# Tuning a minibinder against a bacterial single-stranded DNA-binding protein

Target, a bacterial single-stranded DNA-binding protein: MAIGNMTWNRGDITNDIYYDLIRKEGKPDLPVVRLILMINGLGEVKPVYGLRIVAYGALAELAYGHLQKSSRIGIEGHIQIRDREEAGSFAFEVVANHIEFIRNINYERGNQVVASLRNRNMVQPAPGKEWVSISQITSASMLGARKPIVVE

Starting minibinder: GEKPLTKEEFLEFFVELNALKKKYLEKFRKKIKDPKKYRELKELAGSLFMADFAPGKTKKDLKKVLKKIIDFFEKYKDDPEKALEILEQ

Folding the sequences together gives this model.
Amino acid sequence: MAIGNMTWNRGDITNDIYYDLIRKEGKPDLPVVRLILMINGLGEVKPVYGLRIVAYGALAELAYGHLQKSSRIGIEGHIQIRDREEAGSFAFEVVANHIEFIRNINYERGNQVVASLRNRNMVQPAPGKEWVSISQITSASMLGARKPIVVE
Amino acid sequence: GEKPLTKEEFLEFFVELNALKKKYLEKFRKKIKDPKKYRELKELAGSLFMADFAPGKTKKDLKKVLKKIIDFFEKYKDDPEKALEILEQ
Repeated sequence: MAIGNMTWNRGDITNDIYYDLIRKEGKPDLPVVRLILMINGLGEVKPVYGLRIVAYGALAELAYGHLQKSSRIGIEGHIQIRDREEAGSFAFEVVANHIEFIRNINYERGNQVVASLRNRNMVQPAPGKEWVSISQITSASMLGARKPIVVE
Repeated sequence: GEKPLTKEEFLEFFVELNALKKKYLEKFRKKIKDPKKYRELKELAGSLFMADFAPGKTKKDLKKVLKKIIDFFEKYKDDPEKALEILEQ
């Protein structure tokens, strides 16, 4: 996608947390997580909008492990637009590149996922940091790539 | 614009909006000393745009969104911490 489709978002997620593995012949399974991020509009009555977030790979495993209903997160990502079956119709979602864990995070479950990913060489600490806890995560890969993610 | 935007037109408005937000956020960065507050403002302002940008909108609808965002940033251009306070509510 062209430069300028980057997004920054913050809000609470719903209990609509979907996790799956994308399986393609000849390729490793690719985790995917889909979230609904509740965001506010501008106005006298702040309408709430459910923004679709998707993450892939180790970032998806980390997000699924750490996140629960009403977790507050920050997102950096980009818009991905998909055509719908009906001609001239489209939908969009945000593909997350970075997720900040802000509030109501399940670190007990999430740390088990970090340990699993560390054992598979799919994450590493930021330089000079230890494997104690993670307050935010960053993916060095956008889609499908299998390389270590630096966690902070 | 009485017709819903095409995918290409929607992307063009999104790119235009991001350029606009970048200009205001760069000015706000100079006035907000706390990096954590700046990051929060950036993310909340980014979410605000997404709430009003949906498939099925017309060009006229999105121009109204652009105007609303400009009006918000101009109102608080000299007090970005107040802008953050409003967005947090």

All structures and effects on binding described here are computed predictions, not measurements.

## Trial 1

With the starting design as the reference, what does F72R do in the binder's third helix?

Result: Predicted binding is weaker. Phe72 only grazes the target's Leu42, while arginine rests against it and hydrogen-bonds to its backbone. Elsewhere, however, the binder loses hydrogen bonds to the target's His98 and Lys46, which may outweigh the gain.

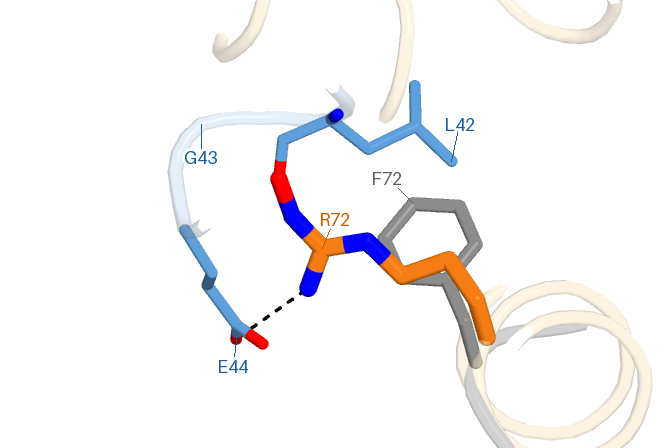
F72R beside the target's Leu42, with the old side chain gray, the new one orange and target residues blue. Each close-up shows one of several predicted models, with close polar atoms joined by dashes; some don't hold up in repeat predictions, and the text doesn't count them.

## Trial 2

How does the binder fare with F14Y/E43N, in its first and second helices?

Result: Predicted binding is much weaker. Tyr14 keeps phenylalanine's contacts with the target's Asn5 and Ile79 and adds a hydrogen bond to Thr7. Glu43 lies across the target's Trp8, Asn9, Arg10 and Gly74 and forms a salt bridge with Arg10, whereas the shorter asparagine retains only Asn9. Lost reach is a plausible cause, though the mutations are not tested separately.

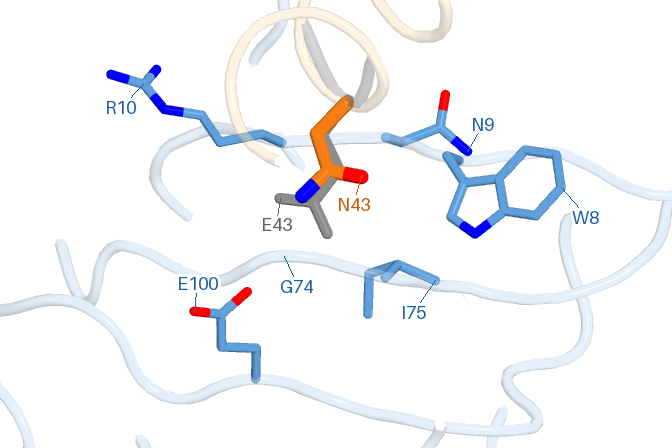
E43N with the target's Trp8, Asn9, Arg10, Gly74 and Glu100.

## Trial 3

What about L25F/E43Q, in the same two helices?

Result: The calculation favors this pair, and it becomes the reference. Leu25 has no stable target contact, but phenylalanine reaches the target's Trp8. Gln43 matches glutamate's length, stays against the target's Asn9, Arg10 and Gly74, and hydrogen-bonds to Arg10 without placing a negative charge near Glu100. The binder's Glu40 now forms a salt bridge with Arg10. Either mutation, or both, could supply the benefit.

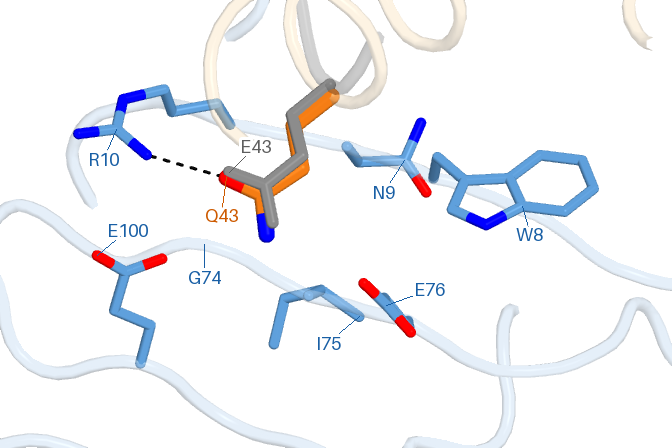
E43Q among the target's Trp8, Asn9, Arg10, Gly74 and Glu100.

## Trial 4

What follows from S47T, which adds a methyl group in the second helix?

Result: The mutation is predicted to diminish binding. Like serine, threonine hydrogen-bonds to the backbone of the target's Trp8 and Arg10 and touches Ile39. The binder's Met50 loses contact with the target's Thr7, but the contacts offer no clear explanation.

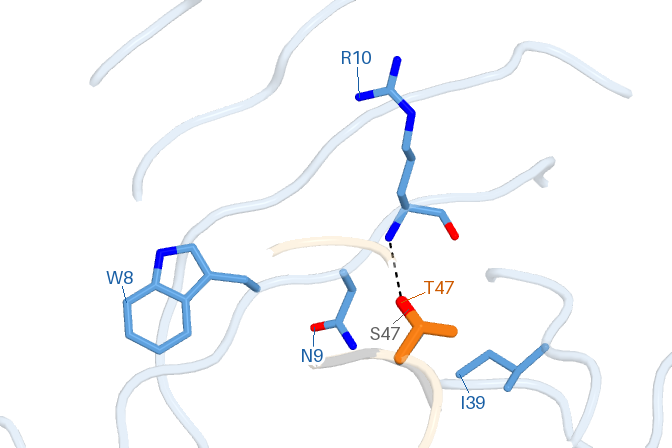
S47T next to the target's Trp8, Asn9, Arg10 and Ile39.

## Trial 5

How does K7M, in the first helix, affect the interface?

Result: Predicted binding is weaker. Lys7 lays its hydrocarbon stem against the target's Ile81 and Phe90 and pairs its charged tip with Asp83. Methionine preserves the nonpolar contacts but cannot form the salt bridge, suggesting that the charge matters.

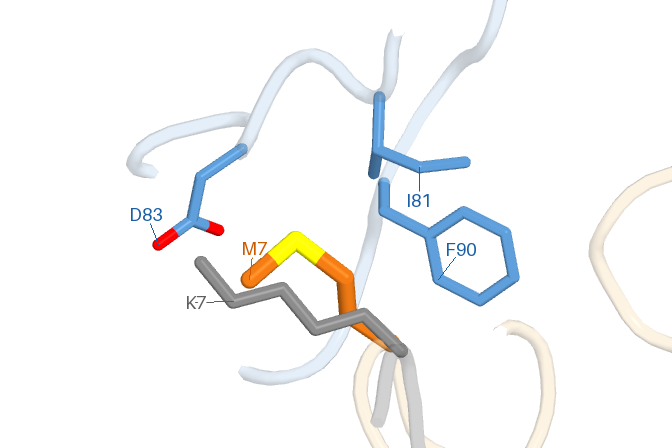
K7M near the target's Ile81, Asp83 and Phe90.

## Trial 6

And what happens with K7H?

Result: The calculation disfavors it. Histidine touches the target's Ile81 and hydrogen-bonds to Asp83, but lacks the salt bridge and the Phe90 contact. Being shorter and usually neutral, it seems a poor substitute where lysine offers both reach and charge.

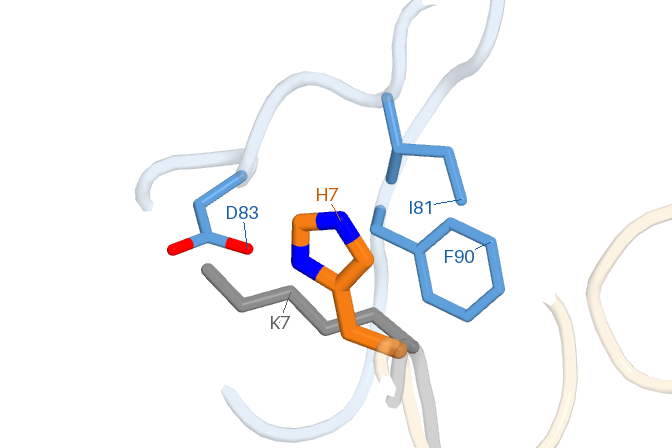
K7H with the target's Ile81, Asp83 and Phe90.

## Trial 7

What is the effect of R39L/L87F, in the second and fourth helices?

Result: Predicted binding weakens. Arg39 forms a salt bridge with the target's Glu100, while leucine merely brushes Glu100 and Trp8. Phe87 lacks even leucine's faint contact with the target's Lys46. The binder's Phe25 and Ser47 also lose their interactions with the target's Trp8, so no single loss can be blamed.

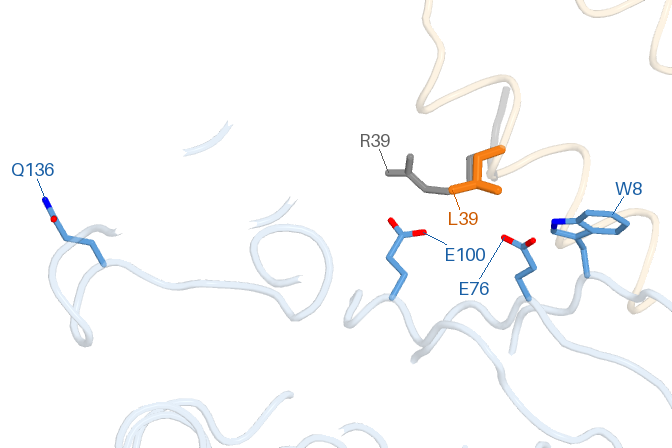
R39L near the target's Trp8 and Glu100.

## Trial 8

How does the second helix respond to Q43A/L48I?

Result: The pair is strongly disfavored by the calculation. Ala43 stays close to the target's Trp8, Asn9 and Arg10 and makes a backbone hydrogen bond with Arg10, but loses glutamine's side-chain hydrogen bond and its contact with Gly74. Ile48 touches the target's Gly41 and Leu42 just as leucine does. Position 43 is therefore the likelier culprit, although isoleucine is also less suited to a helix.

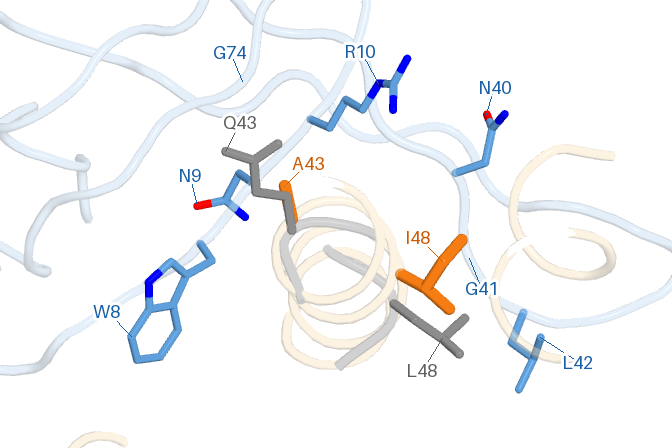
Q43A/L48I with the target's Trp8, Asn9, Arg10, Gly41, Leu42 and Gly74.

## Trial 9

What comes of V15I/R39G, in the first and second helices?

Result: Predicted binding is essentially unchanged, and the reference stays. Ile15 reaches the target's Gly4, which valine does not consistently touch in the reference. Gly39 gives up the salt bridge to the target's Glu100. Either that bridge contributes little or the two changes offset each other.

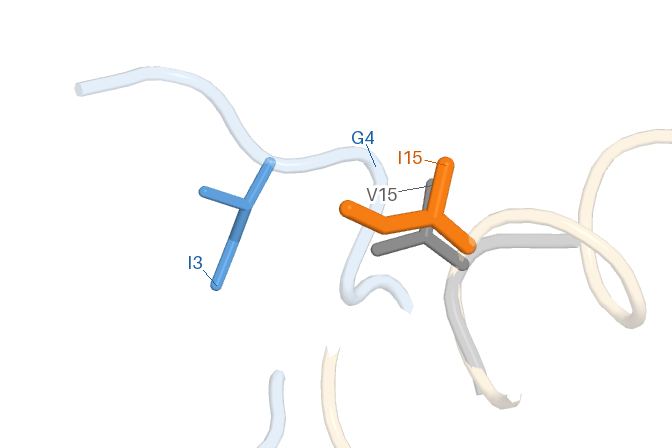
V15I beside the target's Ile3 and Gly4.

## Trial 10

What does E40D/Q89D do, in the second helix and at the binder's C-terminus?

Result: These mutations are predicted to diminish binding. Asp40 retains glutamate's salt bridge with the target's Arg10 but sits near the like-charged Glu100. Asp89 makes a backbone hydrogen bond to the target's Lys46, which glutamine only skims. Repulsion from Glu100 may contribute, but the pair leaves that unproven.

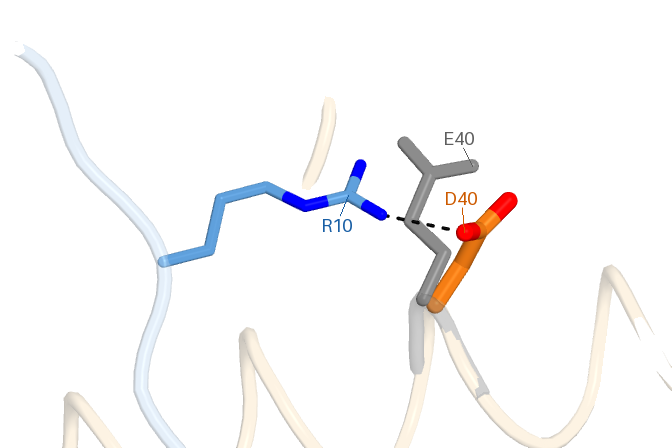
E40D beside the target's Arg10.

## Trial 11

What happens when L87I is made in the fourth helix?

Result: Predicted binding is weaker. Leucine's marginal contact with the target's Lys46 disappears, and the binder's Glu40 loses its salt bridge to the target's Arg10. Since position 87 hardly meets the target, the effect may be indirect, through how the binder's helices settle.

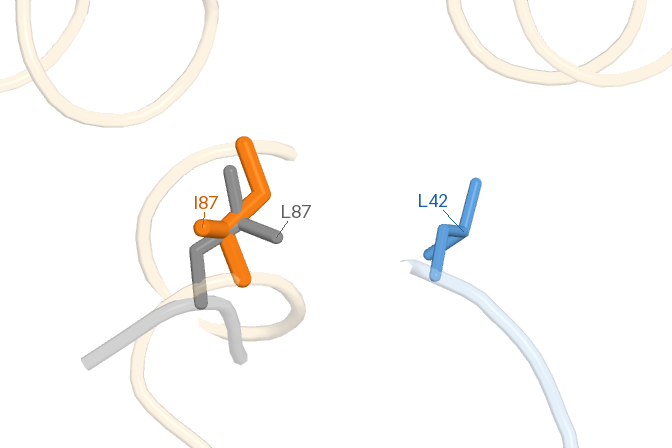
L87I with the target's Leu42.

## Trial 12

How does Q43V fare in the second helix?

Result: Predicted binding is far weaker. Glutamine spans the target's Asn9, Arg10 and Gly74, but with valine the binder cannot be placed reliably, so its new contacts are unknown. Together with the asparagine and alanine variants, this suggests that position 43 needs a long, polar side chain.

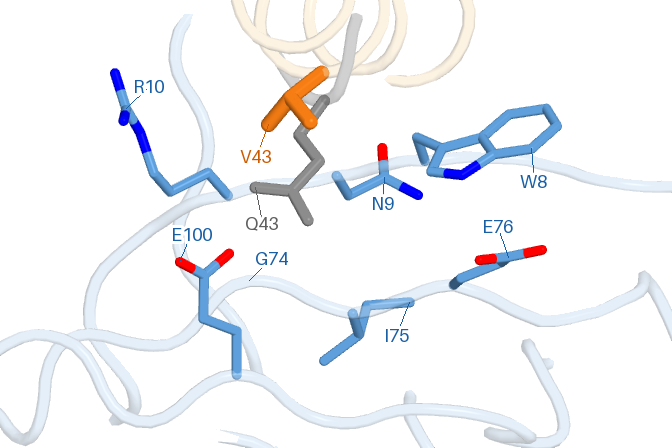
Q43V with the target's Trp8, Asn9, Arg10, Gly74 and Glu100.

## Trial 13

What if F14V/A54F removes a ring from the first helix and adds one to the second?

Result: The calculation disfavors the exchange. Val14 still meets the target's Asn5 and Ile79 but no longer Thr7. Ala54 lightly touches the target's Tyr49 and Phe92, while phenylalanine settles against Tyr49 alone. The new ring may not repay the lost coverage at position 14, though their effects cannot be separated.

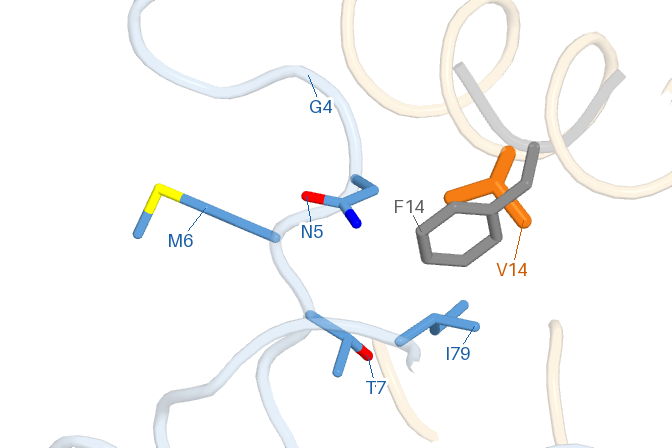
F14V near the target's Asn5, Thr7 and Ile79.

## Trial 14

What does L48K do in the second helix?

Result: It is predicted to boost binding and is carried into the reference. Lysine keeps leucine's contacts with the target's Gly41 and Leu42 and adds a hydrogen bond to Asn40. A nonpolar stem with a polar tip appears to suit this site. Other contacts shift too: the binder's Gln43 gains a backbone hydrogen bond with the target's Arg10, while the binder's Glu40 loses its salt bridge there.

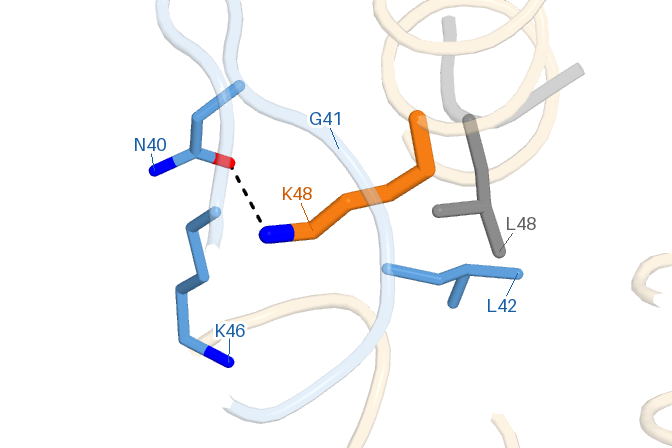
L48K beside the target's Asn40, Gly41 and Leu42.

## Trial 15

How does K22G/A51N, in the first and second helices, compare?

Result: Predicted binding is weaker. Gly22 loses lysine's contact with the target's Ile3, and glycine tends to loosen helices. Asn51 adds the target's Gly41 to alanine's contacts with Ile39 and Asn40, but the binder's neighboring Asp52 loses its hold on the target's Gly41 and Leu42. Either mutation could be responsible.

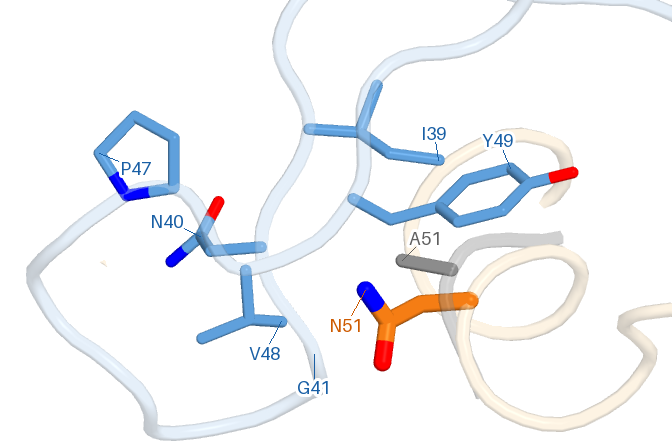
A51N with the target's Ile39, Asn40, Gly41 and Tyr49.

## Trial 16

What happens when Q43E restores the starting residue in the second helix?

Result: The calculation disfavors the reversal. Gln43 now hydrogen-bonds to both Arg10 and Glu100 of the target. Glutamate forms a salt bridge with Arg10 but brings its negative charge close to Glu100, and the binder's Arg39 loses its bridge to that residue. This single mutation isolates the advantage of glutamine, probably because a neutral amide can partner both charges.

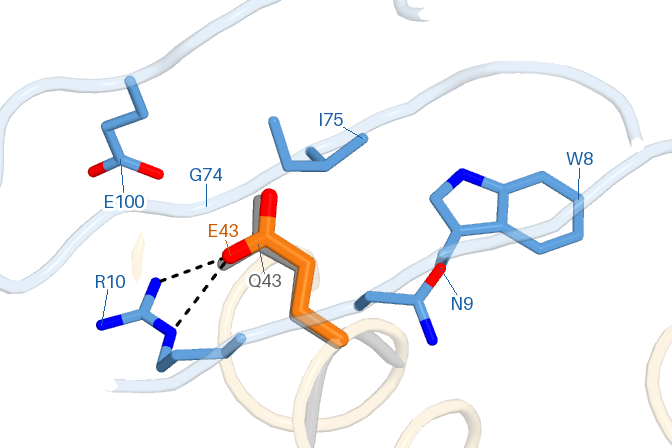
Q43E among the target's Asn9, Arg10, Gly74 and Glu100.

## Trial 17

What is the effect of K68L in the third helix?

Result: The mutation is predicted to diminish binding. Lys68 lies against the target's Leu42 and hydrogen-bonds to its backbone. Leucine has no side-chain donor and makes only glancing contact, which likely explains the decline.

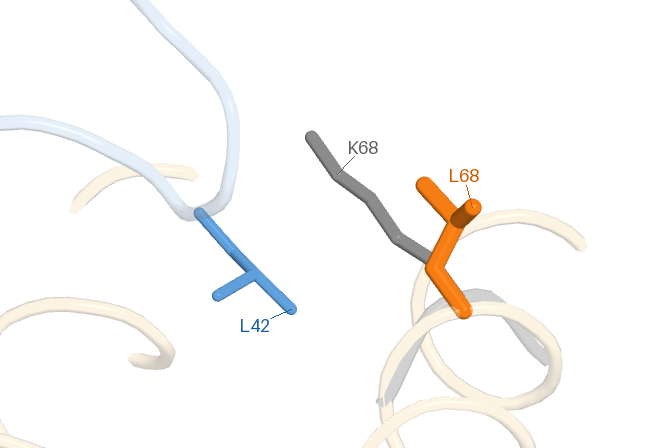
K68L beside the target's Leu42.

## What this target wants from a binder

The best design carries L25F/E43Q/L48K. Its predicted binding is much stronger than that of the start, and its interface is modelled with confidence.

Final sequence: GEKPLTKEEFLEFFVELNALKKKYFEKFRKKIKDPKKYRELKQLAGSKFMADFAPGKTKKDLKKVLKKIIDFFEKYKDDPEKALEILEQ

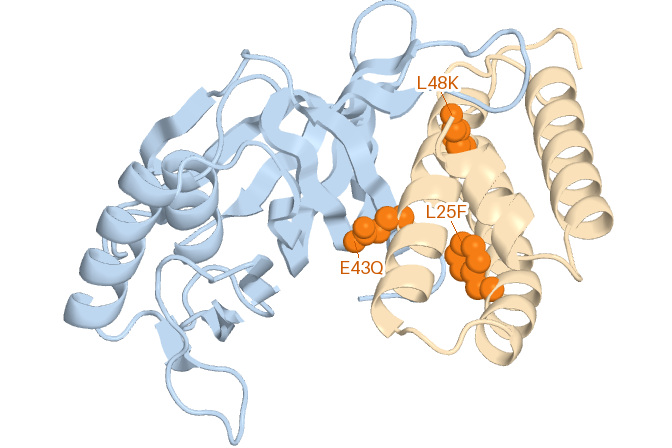
The final complex, with the target pale blue, the binder pale orange and the side chains changed from the start as orange spheres.

The predictions favor a long, neutral, polar residue at binder position 43, where glutamine links the target's Arg10 and Glu100. They also favor lysines that combine stem contacts with a polar interaction: Lys7 at the target's Ile81, Phe90 and Asp83, Lys48 at its Asn40 to Leu42, and Lys68 at its Leu42.

Nonpolar contacts fill out the modelled interface. The binder's Phe14 covers the target's Asn5, Thr7 and Ile79, and Phe25 meets the target's Trp8, though neither is tested alone. The binder's Phe10 and Met50, which rest against the target's Phe92, are never varied. At binder position 47, serine is favored over threonine.

The predictions argue against short side chains at binder position 43, negative charge near the target's Glu100, and removing the polar tips of Lys7 or Lys68. They also favor keeping the binder's Phe72 and Leu87, a reminder that even residues with little target contact can matter.